# Fitting a nanobody to a charged helical surface on a DUF3658 protein

How do you bury a hydrophobic patch when it is ringed by charges of both signs? That was the problem posed by this site on a DUF3658 domain-containing protein from Bacillaceae. Its helices offer leucines, an isoleucine and exposed glycine backbone, but arginines, lysines and aspartates lie close by, and these are costly to strip of water without a partner. All structures and binding outcomes here were computed, not measured.

Target sequence: MIYEKQRGDQSPLTQQEREHYEKEWHSLTENKETLRIWRNGTVEGVPEEYFDDLIINRAKKLHGKRKTNEFFKSLRLIGDVLGQIHLDQYISDTFINYRLKKMIENGIFEMEGSLEAMRLYSVRLKQ

Starting nanobody (VHH): QVQLVESGGGLVQPGGSLRLSCAASGIDFDVLAMGWYRQAPGKQRELVARSLSDGDTIYADSVKGRFTISRDNDKSTVYLQMNSLKPEDTAVYYCNILLILDGTGEFEHSWGQGTQVTVSS

A model of the two together, with the target as the first chain:
């Protein structure tokens, strides 16, 4: 079982399963940026930045819907990204938050608040 | 503490229509995404349709043009209008809601118990 033994059952992922996938994603990022995804019934390695464009596109949509370049809560963006990613990928909110923090460091997003927790900061696309 | 009430499943002839409903209730939550998954016997659960917080919708290719997802945020309810039903649409349909638990800020998927849709002559 590559990353999930019971993907096809009707139960939601348990907290233990979620924690397992979070640890697995951290291990993959330490292994020089190889993110494992599900595609066509197989696991494929991709760069850890694989979802970055999706995150940016969701942020553009949030700015466009609001017709402003105002800050919005990070939880809104992370939640919309999680909502778009199919459950068969099982990408954690912690991983998306990690990527968002990297994009803040790289000047793609601006932030206000505290990066100590997802609920404590807001972001906007720089420009 | 979040409760999901699903309704609207049943037996219908090919070409018929059904409307599924899923109402969410419970203590303070912020609903970010709402949608429907389905699982046919012997198959893996698959996404049918999802409505994101910004109003965008996502559909499986097999249902595009036939199914329509909508939501009523005042009632915390998501609907799936299923038209032109085919025998291949026979499955248990599950409501799924992605939400932020207010006191903790944690994301959680909440699932309904499922409702059977059967399309048969």
């Amino acid at each position: 079982m590559i990353y999930e033994k019971q993907r096809g059952d009707q139960s939601p992922l348990t907290q233990q399963e979620r924690e397992h996938y979070e640890k697995e994603w951290h291990s993959l990022t330490e292994n020089k940026e190889t993110l494992r995804i599900w595609r066509n019934g197989t696991v494929e390695g991709v760069p850890e930045e694989y979802f970055d464009d999706l995150i940016i596109n969701r942020a553009k949509k949030l700015h466009g819907k609001r017709k402003t370049n105002e800050f919005f809560k990070s939880l809104r963006l992370i939640g919309d990204v999680l909502g778009q990613i199919h459950l068969d990928q099982y990408i954690s909110d912690t991983f998306i938050n990690y990527r968002l923090k990297k994009m803040i460091e790289n000047g793609i997003f601006e932030m206000e608040g505290s990066l100590e927790a997802m609920r404590l900061y807001s972001v906007r696309l720089k420009q | 503490q979040v409760q999901l009430v699903e309704s609207g499943g049943g037996l219908v002839q090919p070409g018929g229509s059904l409307r599924l409903s899923c109402a969410a209730s419970g203590i303070d939550f912020d609903v970010l995404a709402m949608g429907w998954y389905r699982q046919a016997p012997g198959k893996q659960r698959e996404l049918v349709a999802r409505s994101l917080s910004d109003g965008d919708t996502i559909y499986a290719d097999s249902v595009k043009g036939r199914f329509t997802i909508s939501r009523d945020n005042d009632k915390s309810t998501v609907y799936l209008q299923m038209n032109s039903l085919k025998p291949e649409d026979t499955a248990v349909y599950y409501c799924n809601i992605l939400l932020i638990l207010d006191g903790t800020g944690e994301f959680e998927h909440s699932w309904g118990q499922g409702t059977q849709v059967t399309v048969s002559s």

Numbering runs sequentially along each chain, with no antibody scheme. Every round mutated the nanobody and compared the result with the parent, meaning the best design up to that point.

## Round 1: L52E/D54E/D56K

All three positions lie in CDR2. Leu52 rested on target Gly83 and Gln84, Asp54 formed a salt bridge with target Arg58 and touched Lys65, and Asp56 paired with target Arg58 and Lys61.

Predicted affinity fell sharply, and the variant could not be placed reliably. Lys56 probably faced repulsion from its basic neighbors, while Glu52 put charge into a packing position.

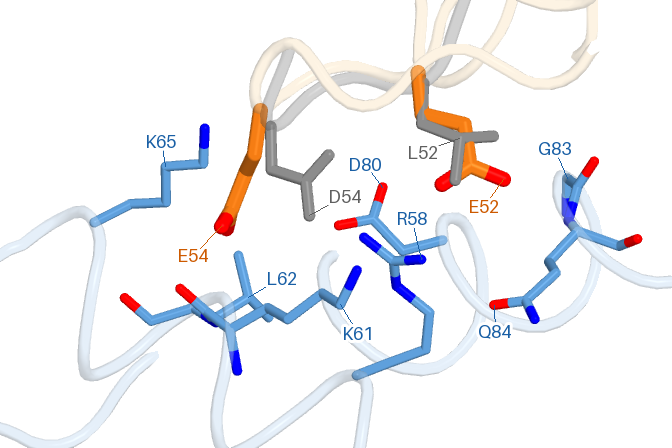
L52E and D54E overlaid on the parent's pose near target Arg58, Lys65 and Gln84, with old side chains gray, new ones orange and target residues blue. Throughout, dashed lines are the polar contacts of just the one model drawn; some don't hold up in repeat predictions, and the text doesn't count them.

## Round 2: L52I/S53T/L98N

Beside Leu52, the binder's Ser53 hydrogen-bonded to target Arg76 and Asp80. Leu98, in CDR3, covered target Gly79 and Leu82.

The calculation strongly disfavored this set and gave no dependable pose. Branching near the backbone may have crowded CDR2, or Asn98 may have been too polar for its nonpolar surroundings.

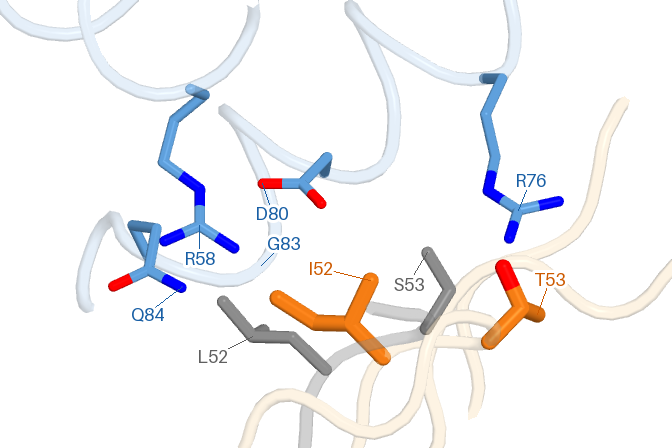
L52I and S53T near target Arg76, Asp80, Gly83 and Gln84.

## Round 3: S53F/D54N/G105R

These mutations replaced the hydrogen-bonding Ser53, the Asp54 that paired with target Arg58, and CDR3's Gly105, which grazed target Leu75.

They were expected to reduce affinity greatly, and the binding mode was uncertain. A bulky ring in place of a hydroxyl and the loss of a negative charge were both plausible causes.

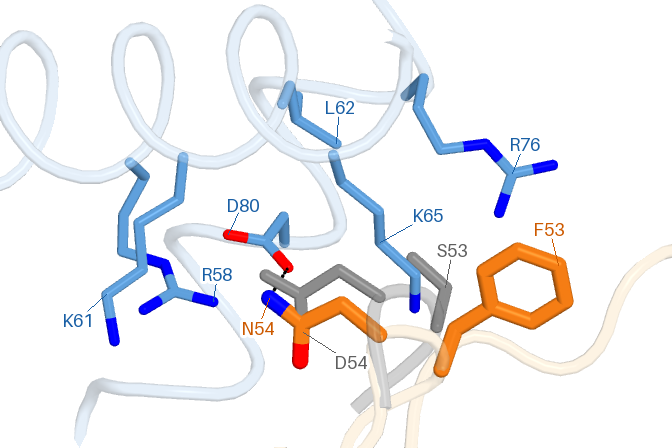
S53F and D54N near target Arg58, Lys65, Arg76 and Asp80.

## Round 4: D54E/G105L

The binder's Asp54 sat near the like-charged target Asp80 as well as Arg58 and Lys65, while Gly105 made only its glancing contact.

Predicted affinity was essentially unchanged, so the parent stayed. In a shifted pose, Glu54 lay against target Leu62, Lys65 and Arg66, forming a salt bridge with the last. Leu105 only brushed the surface. The longer acid apparently traded one arginine for another, which suggests it was not the main problem in round 1.

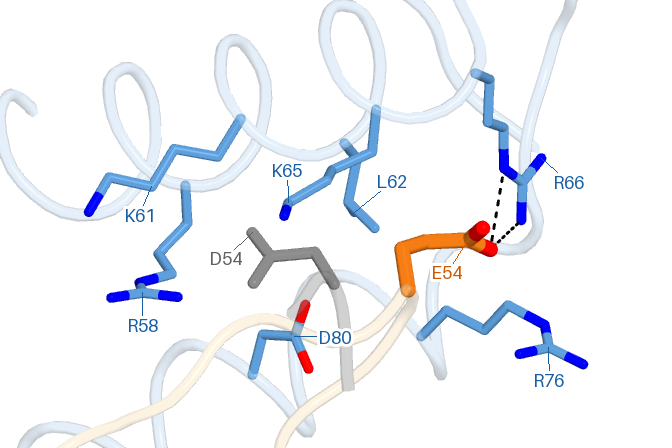
D54E among target Arg58, Leu62, Lys65 and Arg66.

## Round 5: L52Q/D54E/F107L

Alongside changes at Leu52 and Asp54, this round replaced CDR3's Phe107, whose ring lay across target Leu75, Ile78, Gly79, Leu82 and Asp93.

The variant was disfavored by the calculation, with no trustworthy pose. Since Glu54 had been tolerated, suspicion fell on the polar Gln52 and on Leu107, which would cover less of the patch than a ring.

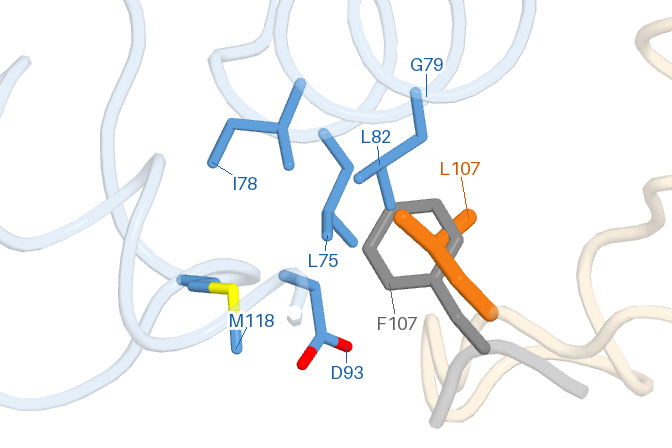
F107L against target Leu75, Ile78, Gly79 and Leu82.

## Round 6: R50Q/E106R

Arg50, in CDR2, hydrogen-bonded to the backbone of target Gly83 and Ile85. Glu106, in CDR3, had no lasting contact.

Predicted affinity rose, and this design became the parent. Gln50 kept the bond to Gly83, so a neutral donor appeared sufficient. Arg106 lay against target Asp93 and Thr94 and formed a salt bridge with the aspartate. Swapping an acid for a base near Asp93 was a likely benefit, though the two mutations were not tested apart.

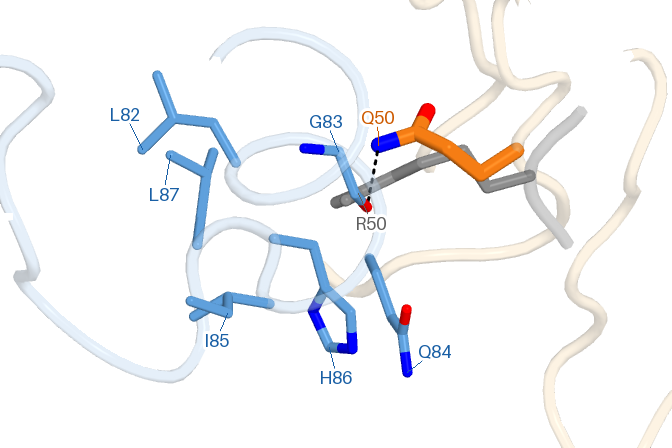
R50Q beside target Gly83, Gln84 and Ile85.

## Round 7: D30E/D56G

In the new parent, CDR1's Asp30 made a backbone hydrogen bond with target Arg76, and Asp56 still paired with target Arg58 and Lys61.

A steep fall in predicted affinity followed. Glu30 gained a salt bridge to Arg76, but Gly56 held nothing. Removing the carboxylate from that basic cluster probably cost more than the new pair returned.

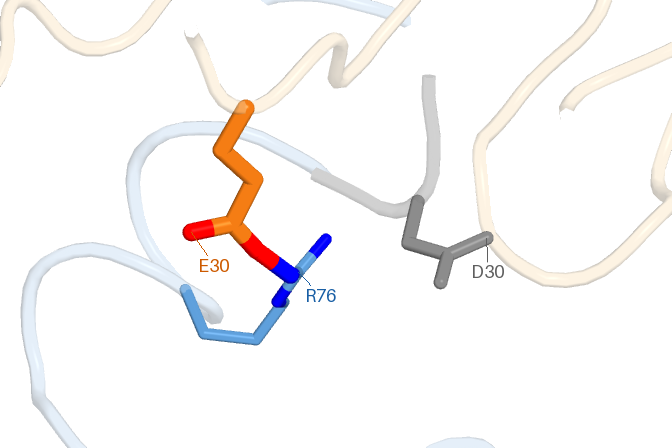
D30E beside target Arg76, with the parent overlaid on the variant's pose.

## Round 8: D30Y/I58T

Asp30 was changed again, together with CDR2's Ile58, which leaned on target Gln84.

This pair was heavily disfavored by the calculation. The pose moved, neither new side chain found a steady partner, and neighboring CDR2 contacts were lost. Threonine may have been too small and polar to replace isoleucine, although Tyr30 could also have been responsible.

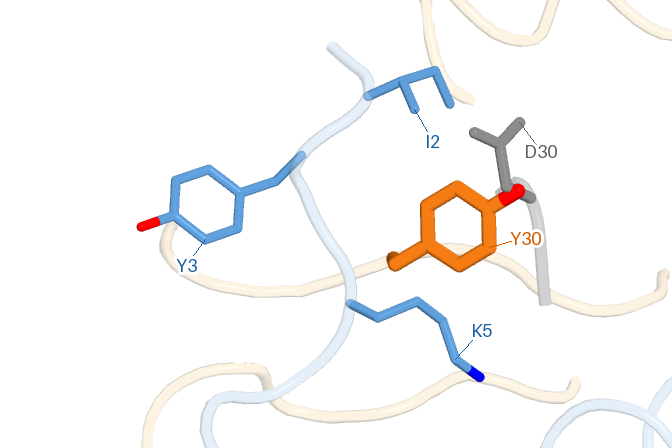
D30Y with target Ile2, Tyr3 and Lys5, the parent overlaid on the variant's pose.

## Round 9: V31R/S53A

Val31, in CDR1, only skimmed target Arg76. Ser53 bonded to target Asp80 through both side chain and backbone.

The changes were expected to reduce affinity. Arg31 brought positive charge close to Arg76, and Ala53 made backbone bonds to Arg76 and Asp80 but had no hydroxyl to offer. Repulsion, the missing hydroxyl or both could explain the loss.

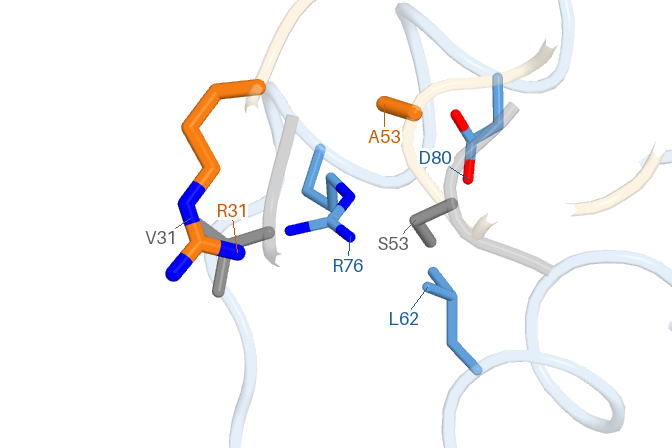
V31R and S53A near target Arg76 and Asp80.

## Round 10: S53G/D54N

Here the binder's Ser53 was bonded to target Asp80, and Asp54 paired with target Arg58 while touching Leu62.

Predicted affinity fell a long way, and no convincing pose emerged. Asparagine would relieve repulsion from Asp80, but the lost salt bridge, the lost hydroxyl and a floppier loop perhaps outweighed that.

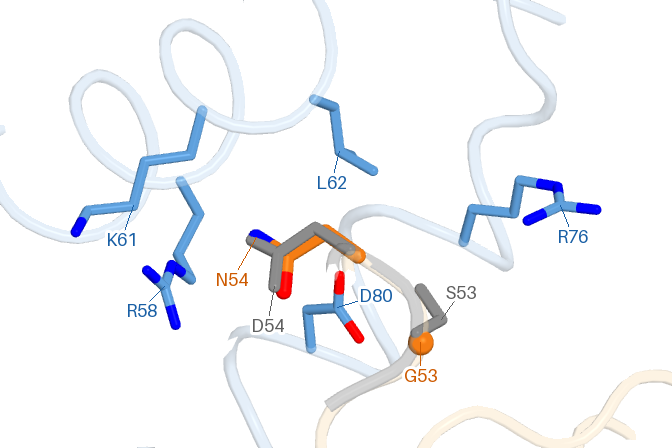
S53G and D54N overlaid on the parent's pose near target Arg58, Arg76 and Asp80.

## Round 11: S53R/F107Y

This round altered the binder's Ser53, at target Asp80, and Phe107, on the patch around target Ile78 and Leu82.

The calculation disfavored the variant by a wide margin and left its placement unresolved. Arginine could in principle pair with Asp80, but it is long and would lie near target Arg76. Tyrosine may also have pushed a hydroxyl into nonpolar surroundings.

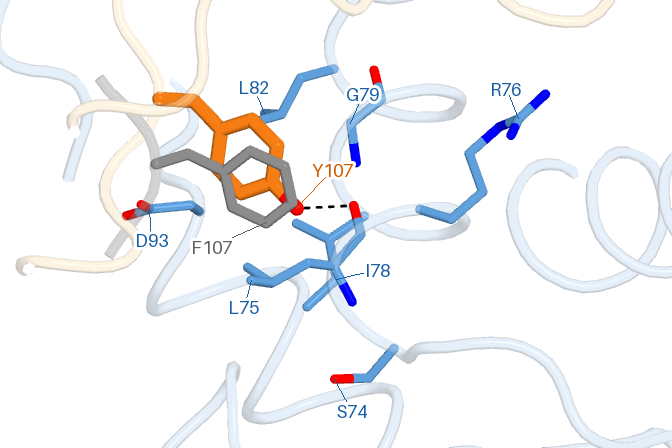
F107Y among target Leu75, Ile78, Leu82 and Asp93.

## Round 12: D102L/R106M

Within CDR3, Asp102 had no regular partner, whereas Arg106 touched target Thr94 and paired with Asp93.

Predicted affinity fell. Neither Leu102 nor Met106 engaged the target steadily. Methionine is long and flexible like arginine but uncharged, so this supported the idea that the salt bridge mattered.

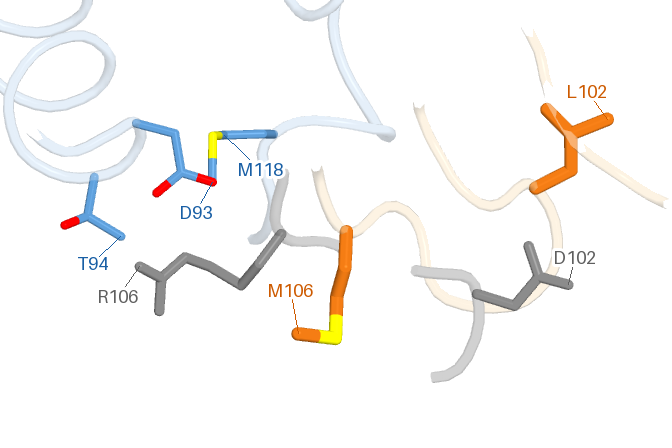
D102L and R106M with target Asp93, Thr94 and Met118.

## Round 13: L32F/G105D

CDR1's Leu32 had no consistent contact in this parent, and Gly105 lightly touched target Met118 and Arg119.

The pair was expected to enhance affinity and was carried forward. Phe32 spread over target Leu75, Arg76 and Gly79. Asp105 nestled against target Ala117 and Met118, hydrogen-bonded to the backbone of Met118 and Arg119, and formed a salt bridge with Arg119. The ring seemingly filled a gap, while the carboxylate could accept bonds that the earlier arginine and leucine side chains could not. Either or both may have produced the gain.

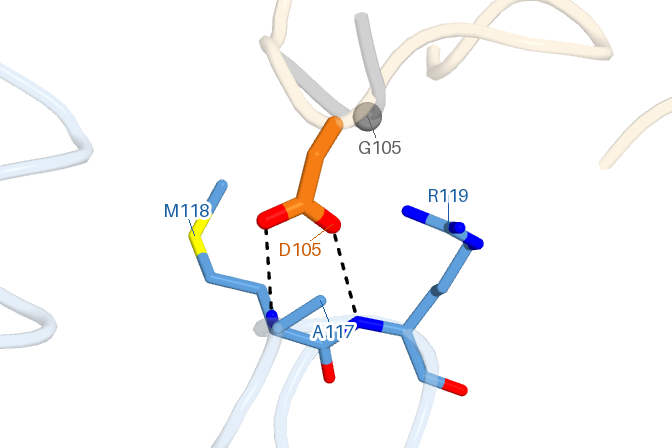
G105D beside target Ala117, Met118 and Arg119.

## Round 14: D30E/G55E/H109I

Asp30 in CDR1, Gly55 in CDR2 and His109 in CDR3 all lacked stable contacts in the parent.

The calculation favored this variant, making it the parent. Ile109 settled against target His86, while Glu30 and Glu55 just grazed target Arg76 and Lys65, respectively. The binder's Asp54 switched from target Arg58 to Arg66 and no longer crowded Asp80. Added packing and better charge matching may each have helped. Glu30's presence here also pointed to Gly56 as the liability in round 7.

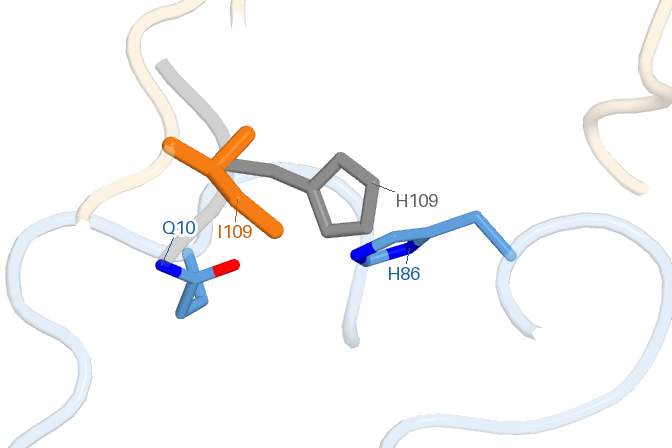
H109I near target Gln10 and His86, with the parent overlaid on the variant's pose.

## Round 15: L52F/R106I

The binder's Leu52 now lay on target Asp80 and Gly83, and Arg106 remained paired with target Asp93.

Predicted affinity fell drastically, without a credible pose. Isoleucine could not keep the salt bridge, and phenylalanine may have been too large for a spot so close to the helix backbone.

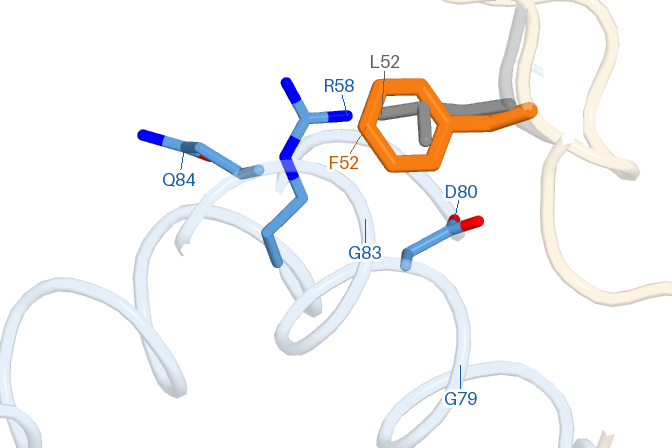
L52F overlaid on the parent's pose near target Asp80, Gly83 and Gln84.

## Round 16: D54Y/D56N/I58T

In CDR2, Asp54 paired with target Arg66, Asp56 paired with target Arg58, and Ile58 rested on target Gln84.

These mutations were expected to reduce affinity severely. The pose shifted, none of the replacements held a contact, and the binder's Phe32 and Ser53 came away from target Arg76. Neutralizing both aspartates probably released the loop from the basic cluster, with Thr58 possibly adding to the damage.

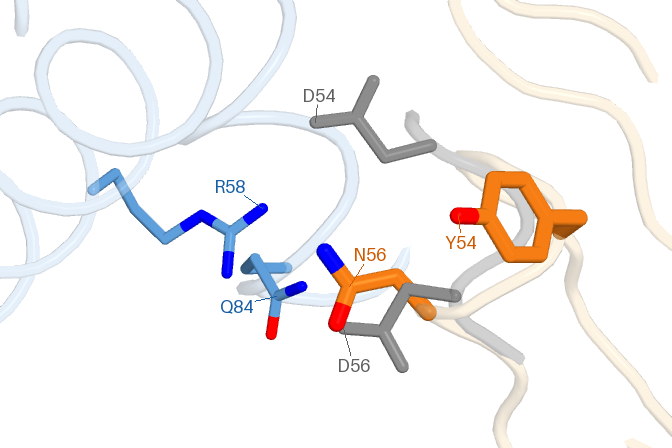
D54Y and D56N with target Arg58 and Gln84, the parent overlaid on the variant's pose.

## What this target wants from a binder

The best design came from round 14 and carried D30E/L32F/R50Q/G55E/G105D/E106R/H109I. Its predicted affinity was far above the starting nanobody's, and its interface was modelled with confidence.

Final sequence: QVQLVESGGGLVQPGGSLRLSCAASGIDFEVFAMGWYRQAPGKQRELVAQSLSDEDTIYADSVKGRFTISRDNDKSTVYLQMNSLKPEDTAVYYCNILLILDGTDRFEISWGQGTQVTVSS

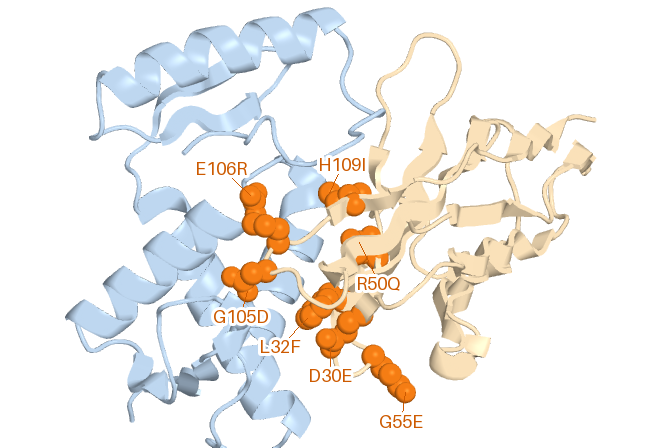
The final complex, with the target pale blue, the binder pale orange and side chains that differ from the start as orange spheres.

The predictions favored a nonpolar center, with binder Phe32, Leu98, Ile100 and Phe107 covering the target helix from Leu75 to Leu82. Binder Leu52, Ile58 and Ile109 extended that cover toward target Gly83, Gln84 and His86, helped by framework Tyr37 and Leu47 at target His86 and Leu87. Binder Gln50 supplied a hydrogen bond to the target backbone, and the small hydroxyl of Ser53 met target Asp80.

Around the rim, the calculation favored matched charges: acids at binder positions 54 and 56 for target Arg58, Lys65 and Arg66, aspartate at 105 for target Arg119, and arginine at 106 for target Asp93.

It disfavored variants that removed those charges, brought a base toward target Arg76, or replaced binder Leu52, Ser53, Ile58, Leu98 or Phe107, even conservatively. Because mutations always came in groups, these preferences remain inferences about individual positions.